Student: The target is a cold-shock protein from Auritidibacter, possibly just one domain of it, and the binder is a nanobody.

Target: MPTGKVKFYDAEKGFGFIRTDDGQDIHLPSSALPAEVNKVRAGTRVEFGLAESRRGPQALSVQFLEKTPSVVKNTRPHAHDMASVVDDLIRLLDHASTELRKGKYPSSHQAQRIAQVMRRVADDFDA

Starting design: QVQLQESGGGLVQAGGSLRLSCAASGNDVVLLFMGWYRQAPGKEREFVASISLAGGTEYADSVKGRFTISRDNAKNTVYLQMNSLKPEDTAVYYCAVNVRPIKLSRGIADYWGQGTQVTVSS

Folding the sequences together gives this model.
């Protein structure tokens, strides 16, 4: 499958281009991106299929080749709001660390909640 | 999908107290912010109080010192203890929740309850 880097992606207009490793520009429609992805940063490395369209070849079934900060699955939160969530996570983790040093794990419900917040924060930082 | 069920509203004389509850159900997503808004007849809906997952609170100036918000994370339930009630507190009180990192004091909520009437007589 061909590989390349995203040249740009305009989420408002719903299209962009991929610069292939051999130097060609290929149209990147929004339909080629995974369903949850609504923003892609220039320079993101991708593997993709090719499909014919009325306007020439275009990308299909884009897969991201490395974990990069240039992929946004959801709208990135405002920094001040994100800080509030991060502060909550710090407090939750601080308490968990204290109990772990005493040999006590969080309950399964508490552990699940911490894990969900951690995954949400990671996703938003990667955005 | 998160469904919100308020309870605890009613009629109370000025100076009295009420405790509102709101239970969230429907899926296992983390409720980052839970809180309350209210809307008096002829007025816009206004923020009352919110509480974050780890217990950080915000209050509207008009209720500070009289209202106390708390939450039980095991039950996904938020409470509003309303003391020293005034006729001006008469409103429909709405439970509100954000699952996104957006403070409820910004006026935006992902989910709203149907509301519970609080009436404070003089």
């Amino acid at each position: 499958m061909p590989t390349g880097k995203v040249k740009f992606y305009d989420a408002e207009k719903g299209f962009g281009f991929i610069r292939t490793d051999d130097g060609q520009d290929i149209h990147l429609p929004s339909s080629a991106l995974p369903a949850e992805v609504n923003k892609v940063r220039a320079g993101t490395r991708v593997e993709f299929g090719l499909a014919e369209s009325r306007r020439g070849p275009q990308a299909l079934s884009v897969q991201f080749l490395e974990k990069t900060p240039s992929v946004v699955k959801n709208t990135r939160p405002h920094a001040h709001d994100m800080a509030s969530v991060v502060d909550d996570l710090i407090r939750l983790l601080d308490h968990a660390s204290t109990e772990l040093r005493k040999g006590k794990y969080p309950s399964s419900h508490q552990a699940q909640r911490i894990a969900q917040v951690m995954r949400r924060v990671a996703d938003d930082f990667d955005a | 999908q998160v469904q919100l069920q308020e309870s605890g509203g009613g009629l109370v004389q000025a100076g009295g107290s009420l405790r509102l509850s709101c239970a969230a159900s429907g899926n296992d997503v983390v409720l980052l912010f839970m809180g309350w808004y209210r809307q008096a007849p002829g007025k816009e809906r206004e923020f009352v109080a919110s509480i974050s997952l780890a217990g950080g609170t915000e209050y509207a100036d008009s209720v500070k010192g009289r209202f106390t918000i708390s939450r039980d994370n095991a039950k996904n339930t938020v409470y509003l203890q309303m003391n020293s009630l005034k006729p001006e507190d008469t409103a429909v009180y709405y439970c509100a929740v954000n699952v996104r990192p957006i403070k409820l004091s910004r006026g935006i909520a992902d989910y709203w309850g149907q509301g519970t009437q609080v009436t404070v007589s003089s």

How does the nanobody sit?

Tutor: All structures and outcomes here are computed, not measured, and each effect rests on a computational prediction of the interface. Numbering runs sequentially along each chain, without an antibody scheme.

The nanobody covers a mostly helical surface. In CDR1, Asp28 and Val30 meet the target's Gln116, while Leu32 and Phe33 rest on its Val85. In CDR2, Ser52, Leu53 and Ala54 gather around the target's Asp88. In CDR3, Pro101 lies against the target's Pro77, Met82, Val85 and Arg120, while Lys103 and Arg106 reach its Asp81.

Student: What does the binder mutation R106H do?

Tutor: It makes the nanobody less likely to bind, by the model. Arg106 forms a salt bridge with the target's Asp81, and the mutant has no reliable placement. Histidine is shorter and mostly uncharged, so it probably cannot sustain that pairing.

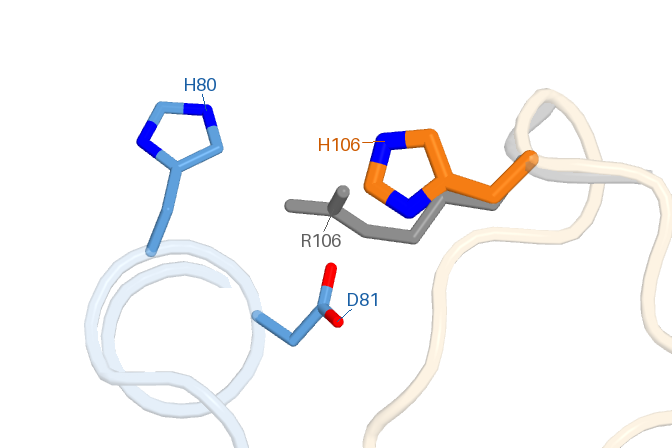
R106H overlaid on the earlier pose near target His80 and Asp81, with the old side chain gray, the new one orange and target residues blue. These views use one predicted model apiece and draw its polar contacts as dashes; a bond that most other predictions lack is treated as absent in the text.

Student: What about L53Q/P101S?

Tutor: This mutant is expected to be a stronger binder and becomes the current lead. Gln53 keeps the backbone hydrogen bond with the target's Asp88 and packs against it, giving up leucine's contacts with Leu92 and Arg113. Ser101 retains only the target's Pro77 from proline's packing, but its hydroxyl adds a hydrogen bond to Asp124. Elsewhere, binder Leu32 gains target Arg120, while binder Val30 loses Arg113 and its bond with Gln116. The Asp124 bond may help, though the two mutations cannot be judged separately.

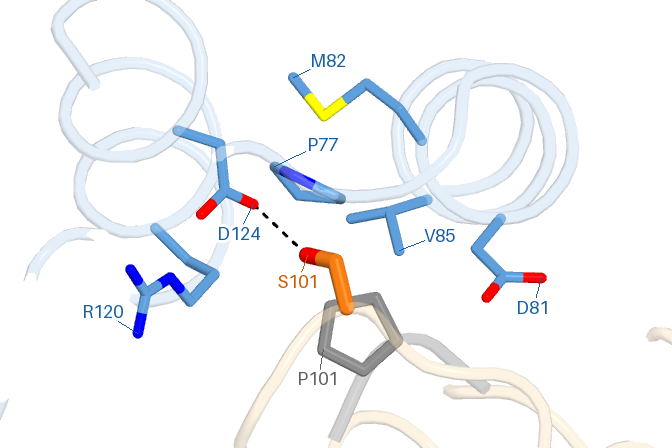
P101S among target Pro77, Met82, Val85, Arg120 and Asp124.

Student: How does G56Y/S101W fare?

Tutor: It is predicted to destabilize the complex greatly. In the current lead, Gly56 only grazes the target's Arg91, and Ser101 bonds to its Asp124. No dependable structure emerges with the two aromatic side chains. Tryptophan may be too bulky for serine's place, but tyrosine could also be responsible.

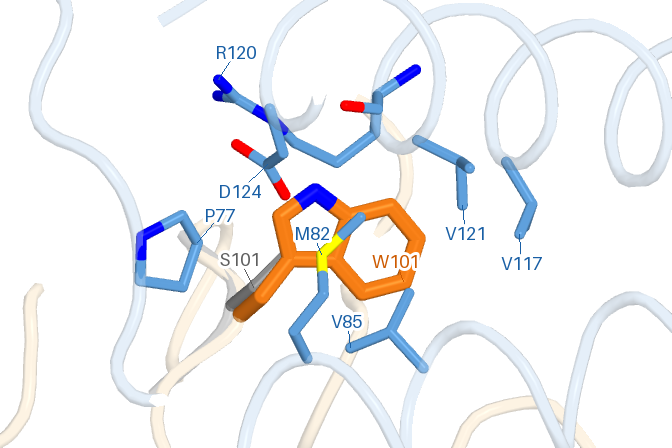
S101W superimposed on the earlier pose, near target Met82, Val85, Arg120 and Asp124.

Student: And L32D/S101Y?

Tutor: A much weaker binder is expected, with no settled position on the target. Leu32 packs against the target's Val85 and Arg120. Aspartate would put a charge beside that nonpolar valine, while Tyr101 may crowd the approach to the target's Asp124.

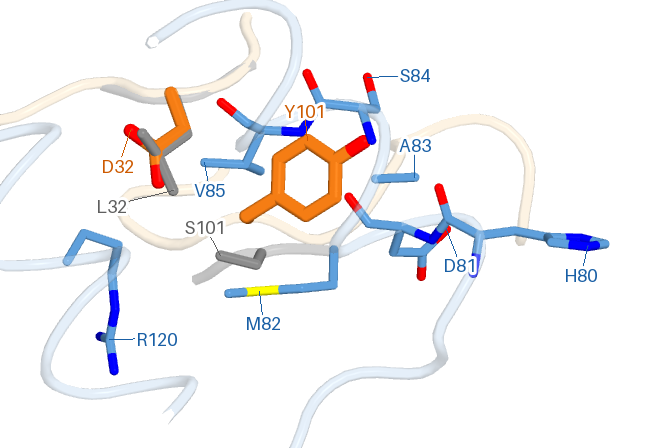
S101Y/L32D laid over the earlier pose, by target Asp81, Met82, Val85 and Arg120.

Student: What happens with S101D/R106H?

Tutor: By the model, binding becomes far less likely, and the arrangement is uncertain. Asp101 would replace a hydrogen bond to the target's Asp124 with two neighboring negative charges. Arg106, which here lies against the target's His78 and pairs with its Asp81, is also gone. R106H is unfavorable alone in the starting design, so aspartate need not explain the whole loss.

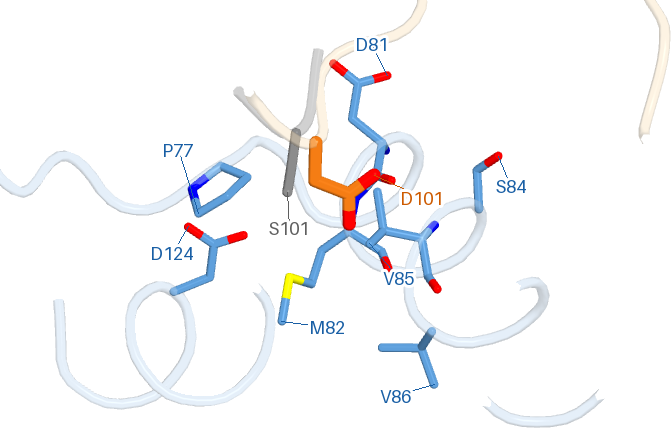
S101D overlaid on the earlier pose, near target Pro77, Asp81 and Asp124.

Student: How about A54E/K103A?

Tutor: The pair is predicted to destabilize the complex severely, leaving no trustworthy pose. Ala54 sits against the target's Asp88 and Arg91, and Lys103 against its Asp81. Glutamate might be repelled by Asp88 despite the nearby arginine, and Ala103 removes a positive charge from an acidic neighborhood.

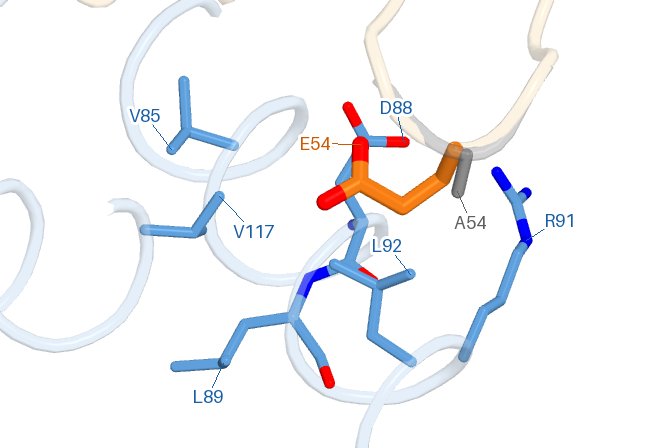
A54E placed on the earlier pose, beside target Asp88, Arg91 and Leu92.

Student: What does V99I/S101L give?

Tutor: This mutant is expected to bind much more weakly. Val99 in CDR3 only brushes the target's Arg120, and the new contacts cannot be established. Leucine has no hydroxyl to offer the target's Asp124, but neither does the starting proline, so added bulk at either position may matter too.

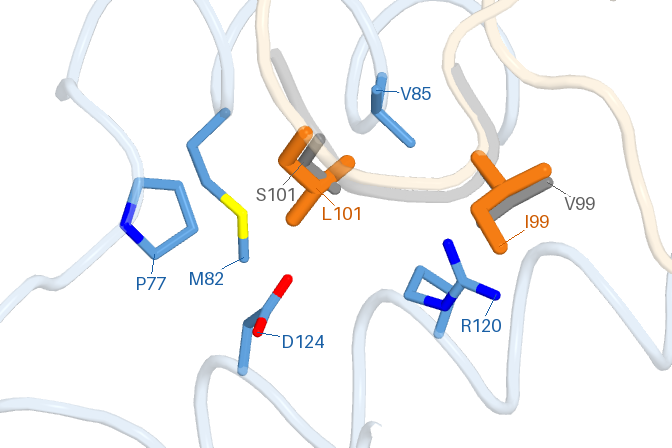
S101L/V99I near target Pro77, Met82, Val85, Arg120 and Asp124.

Student: And V30P/L32G, both in CDR1?

Tutor: The model makes this one far less likely to bind and cannot place it with confidence. Val30 rests on the target's Gln116, and Leu32 on its Val85 and Arg120. Proline constrains the backbone, while glycine loosens it and removes leucine's packing. Either could disturb the loop.

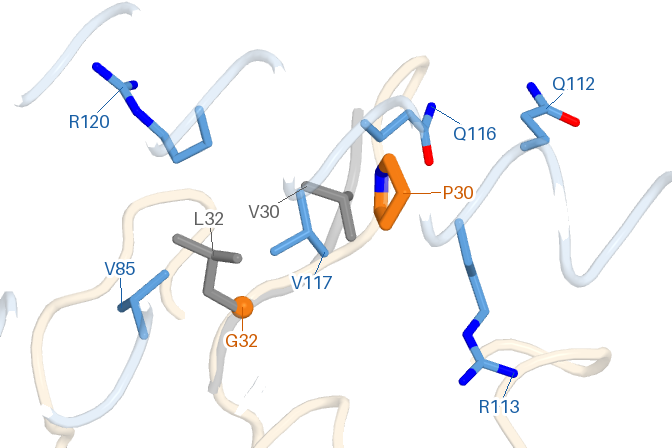
V30P/L32G superimposed on the earlier pose, facing target Val85, Gln116 and Arg120.

Student: What about K103Y/R106K?

Tutor: A large destabilization is predicted, with no reliable binding geometry. Both original side chains lie against the target's Asp81. Tyrosine removes one positive charge. Lysine keeps the other, but lacks arginine's broad guanidinium group, which may suit the salt bridge better.

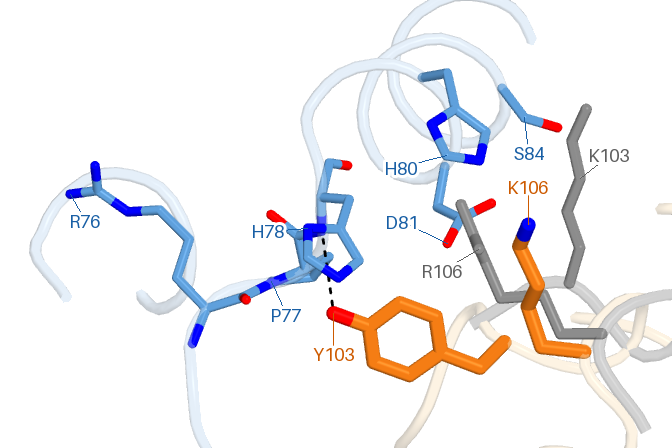
K103Y/R106K near target His78, His80, Asp81 and Ser84.

Student: What does I102R do?

Tutor: It leaves the nanobody about as likely to bind, by the model, so the current lead stays. Isoleucine and arginine both make only glancing contact with the target's Asp81. No salt bridge appears, which suggests that a nearby opposite charge adds little unless it is positioned to pair.

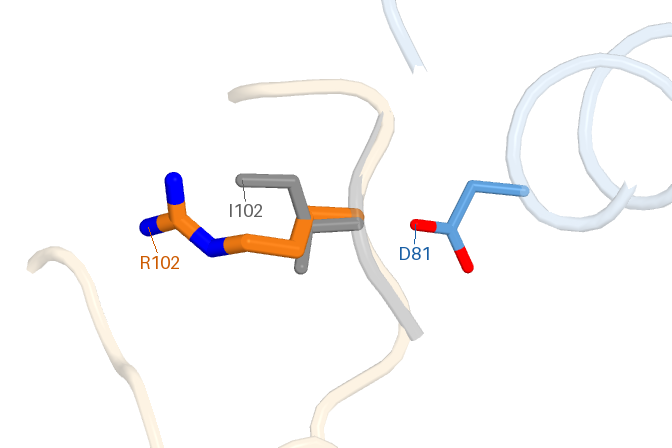
I102R beside target Asp81.

Student: How does L32T/F33L come out?

Tutor: It is expected to be a far weaker binder, and its placement is unresolved. Leu32 and Phe33 together cover the target's Val85, with Phe33 also on its Ser84. Both replacements are smaller, and threonine is more polar, so they may leave that patch poorly covered.

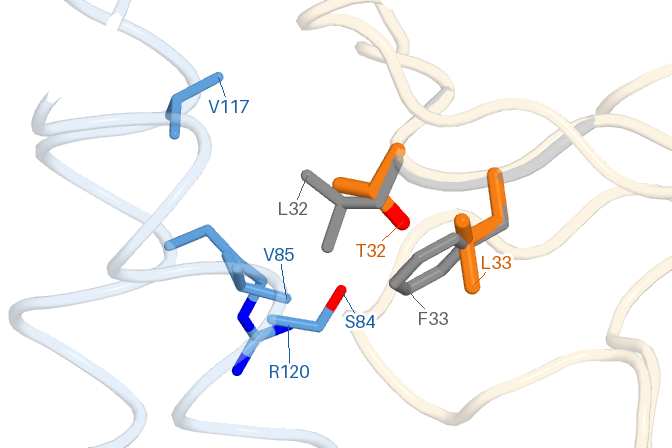
L32T/F33L overlaid on the earlier pose, by target Ser84, Val85 and Arg120.

Student: And A54L/G56R?

Tutor: The complex is predicted to be strongly destabilized, with no credible pose. Ala54 packs on the target's Asp88 and Arg91, and Gly56 lies at the edge of that arginine. Branched leucine might fit awkwardly, or Arg56 might bring unwelcome bulk and like charge. The pair does not tell us which.

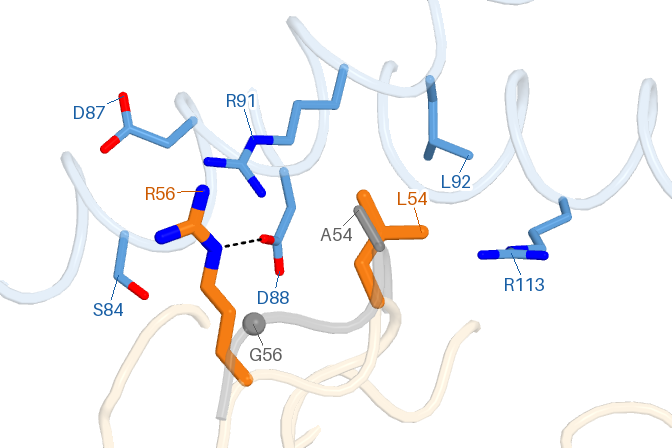
A54L/G56R near target Asp88, Arg91 and Leu92.

Student: What happens with S52R/K103R?

Tutor: Binding is much less likely, by the model, and the new contacts are uncertain. Ser52 hydrogen bonds to the target's Asp88. Arginine complements that charge but may be too long for the space. At binder position 103, it keeps the positive charge by the target's Asp81 while changing the shape.

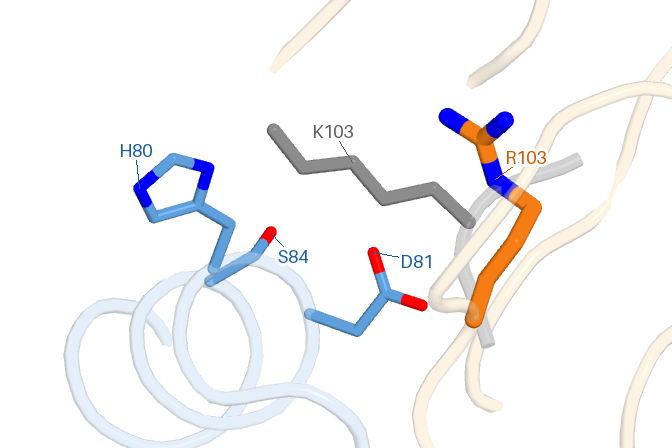
K103R laid over the earlier pose, near target His80, Asp81 and Ser84.

Student: What about S101T?

Tutor: It is predicted to stabilize the complex, and this mutant becomes the current lead. Like serine, Thr101 touches the target's Pro77 and hydrogen bonds to its Asp124, but it also packs against Asp81, Met82 and Val85. The extra methyl group appears to fill space while the hydroxyl keeps its partner. As the only mutation, it can take the credit.

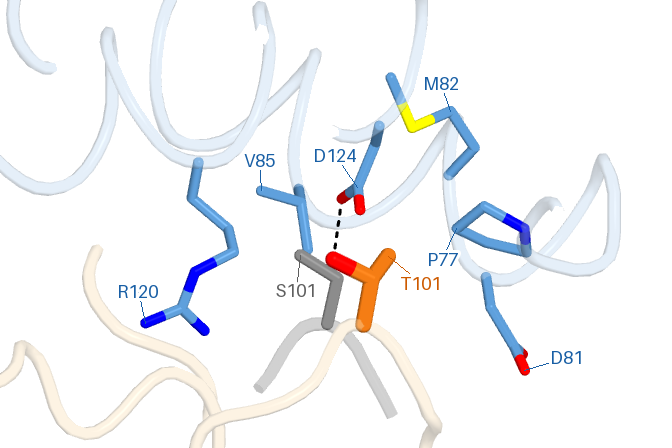
S101T among target Pro77, Asp81, Met82, Val85 and Asp124.

Student: How does Q53L/A54M fare?

Tutor: A much stronger binder is expected, and both mutations carry forward into the current lead. The restored Leu53 keeps the backbone bond with the target's Asp88 and the packing on Arg113 that Gln53 has by now, and adds packing on Asp88. Met54 retains alanine's contacts, reaches the target's Leu92 and adds a backbone bond with Arg91. Binder Val30 also regains target Arg113. Flexible, nonpolar methionine plausibly suits this patch, though its share cannot be separated from leucine's.

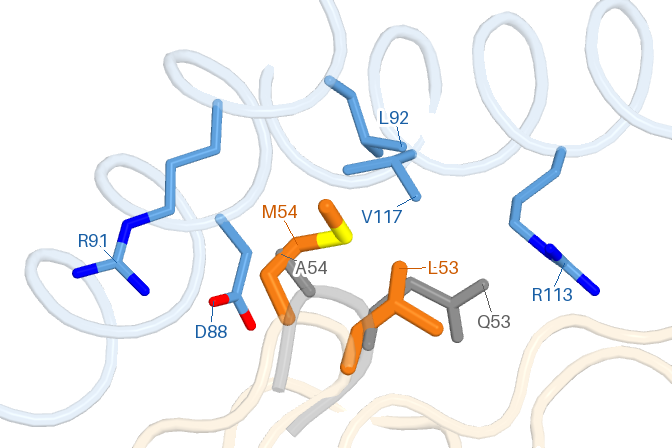
A54M/Q53L against target Asp88, Arg91, Leu92 and Arg113.

Student: And D28G/L32A?

Tutor: By the model, this mutant is far less likely to bind, and it has no dependable pose. Asp28 makes a backbone hydrogen bond with the target's Gln116, which glycine's flexibility might unsettle. Ala32 is probably too short to replace leucine against the target's Val85 and Arg120.

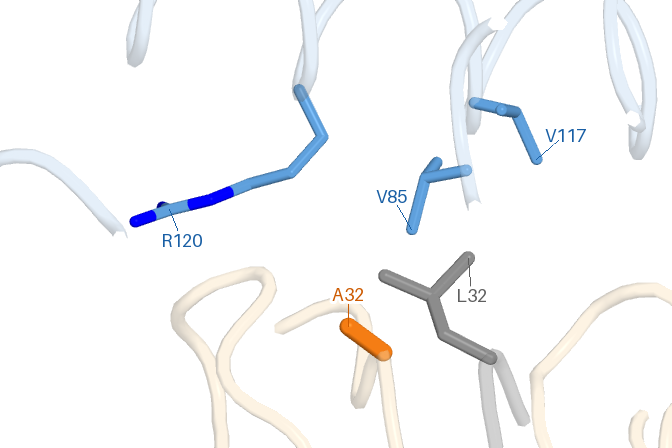
L32A facing target Val85, Val117 and Arg120.

Student: What does S52N do?

Tutor: On its own, it is predicted to destabilize the complex greatly. Ser52 bonds to the target's Asp88, and with asparagine the model finds no convincing arrangement. An amide can also donate hydrogen bonds, so size and geometry are the likely difficulty, as they may be for arginine here.

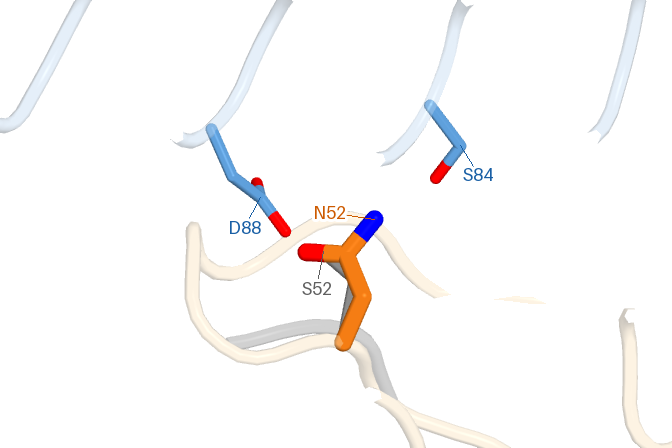
S52N superimposed on the earlier pose, beside target Ser84 and Asp88.

Student: What about M54K/T101P?

Tutor: It is expected to be a much weaker binder. Lys54 still packs on the target's Asp88, Arg91 and Leu92, but loses the backbone bond with Arg91 and brings a like charge near it. Pro101 keeps the target's Pro77, Met82 and Val85 while losing the Asp81 contact and the Asp124 bond. Much of the packing survives, so the polar changes may be what costs it.

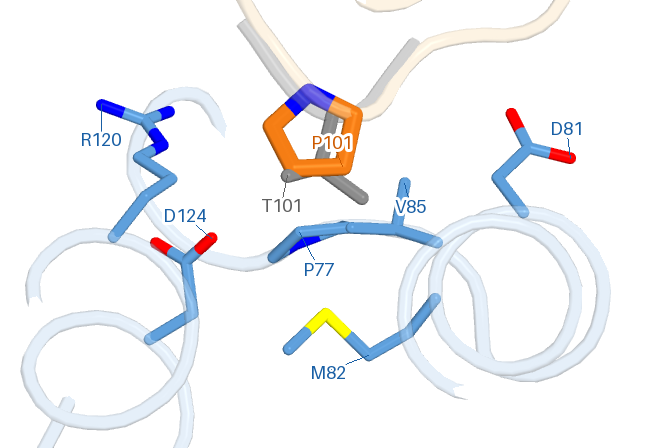
T101P among target Pro77, Asp81, Met82, Val85 and Asp124.

Student: Which design comes out best overall?

Tutor: The one carrying A54M/P101T relative to the start, with Leu53 back in place. It is expected to be a much stronger binder than the starting design, and its interface is predicted with confidence.

Final design: QVQLQESGGGLVQAGGSLRLSCAASGNDVVLLFMGWYRQAPGKEREFVASISLMGGTEYADSVKGRFTISRDNAKNTVYLQMNSLKPEDTAVYYCAVNVRTIKLSRGIADYWGQGTQVTVSS

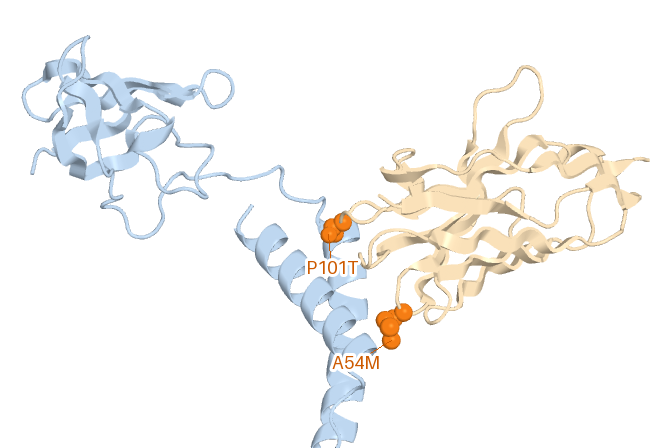
The whole final complex, with the target pale blue, the binder pale orange and side chains that differ from the start as orange spheres.

Student: So what does this target want from a binder?

Tutor: The predictions favor well-placed partners for three target aspartates: small Ser52 for Asp88, Thr101 for Asp124, and Arg106, supported by Lys103, for Asp81. Single mutations give the clearest evidence for serine at 52, threonine at 101 and arginine at 106.

Around those, they favor nonpolar packing: binder Leu32 and Phe33 over the target's Val85, Leu53 against its Arg113, Met54 reaching its Arg91 and Leu92, and Val30 by its Gln116. That evidence comes from paired mutations, so individual contributions are less certain.

They disfavor larger side chains at binder position 52 and histidine at 106. More tentatively, they argue against bulky or acidic residues at 101, charge at 54, bulk at 56, and smaller or more polar replacements for Leu32.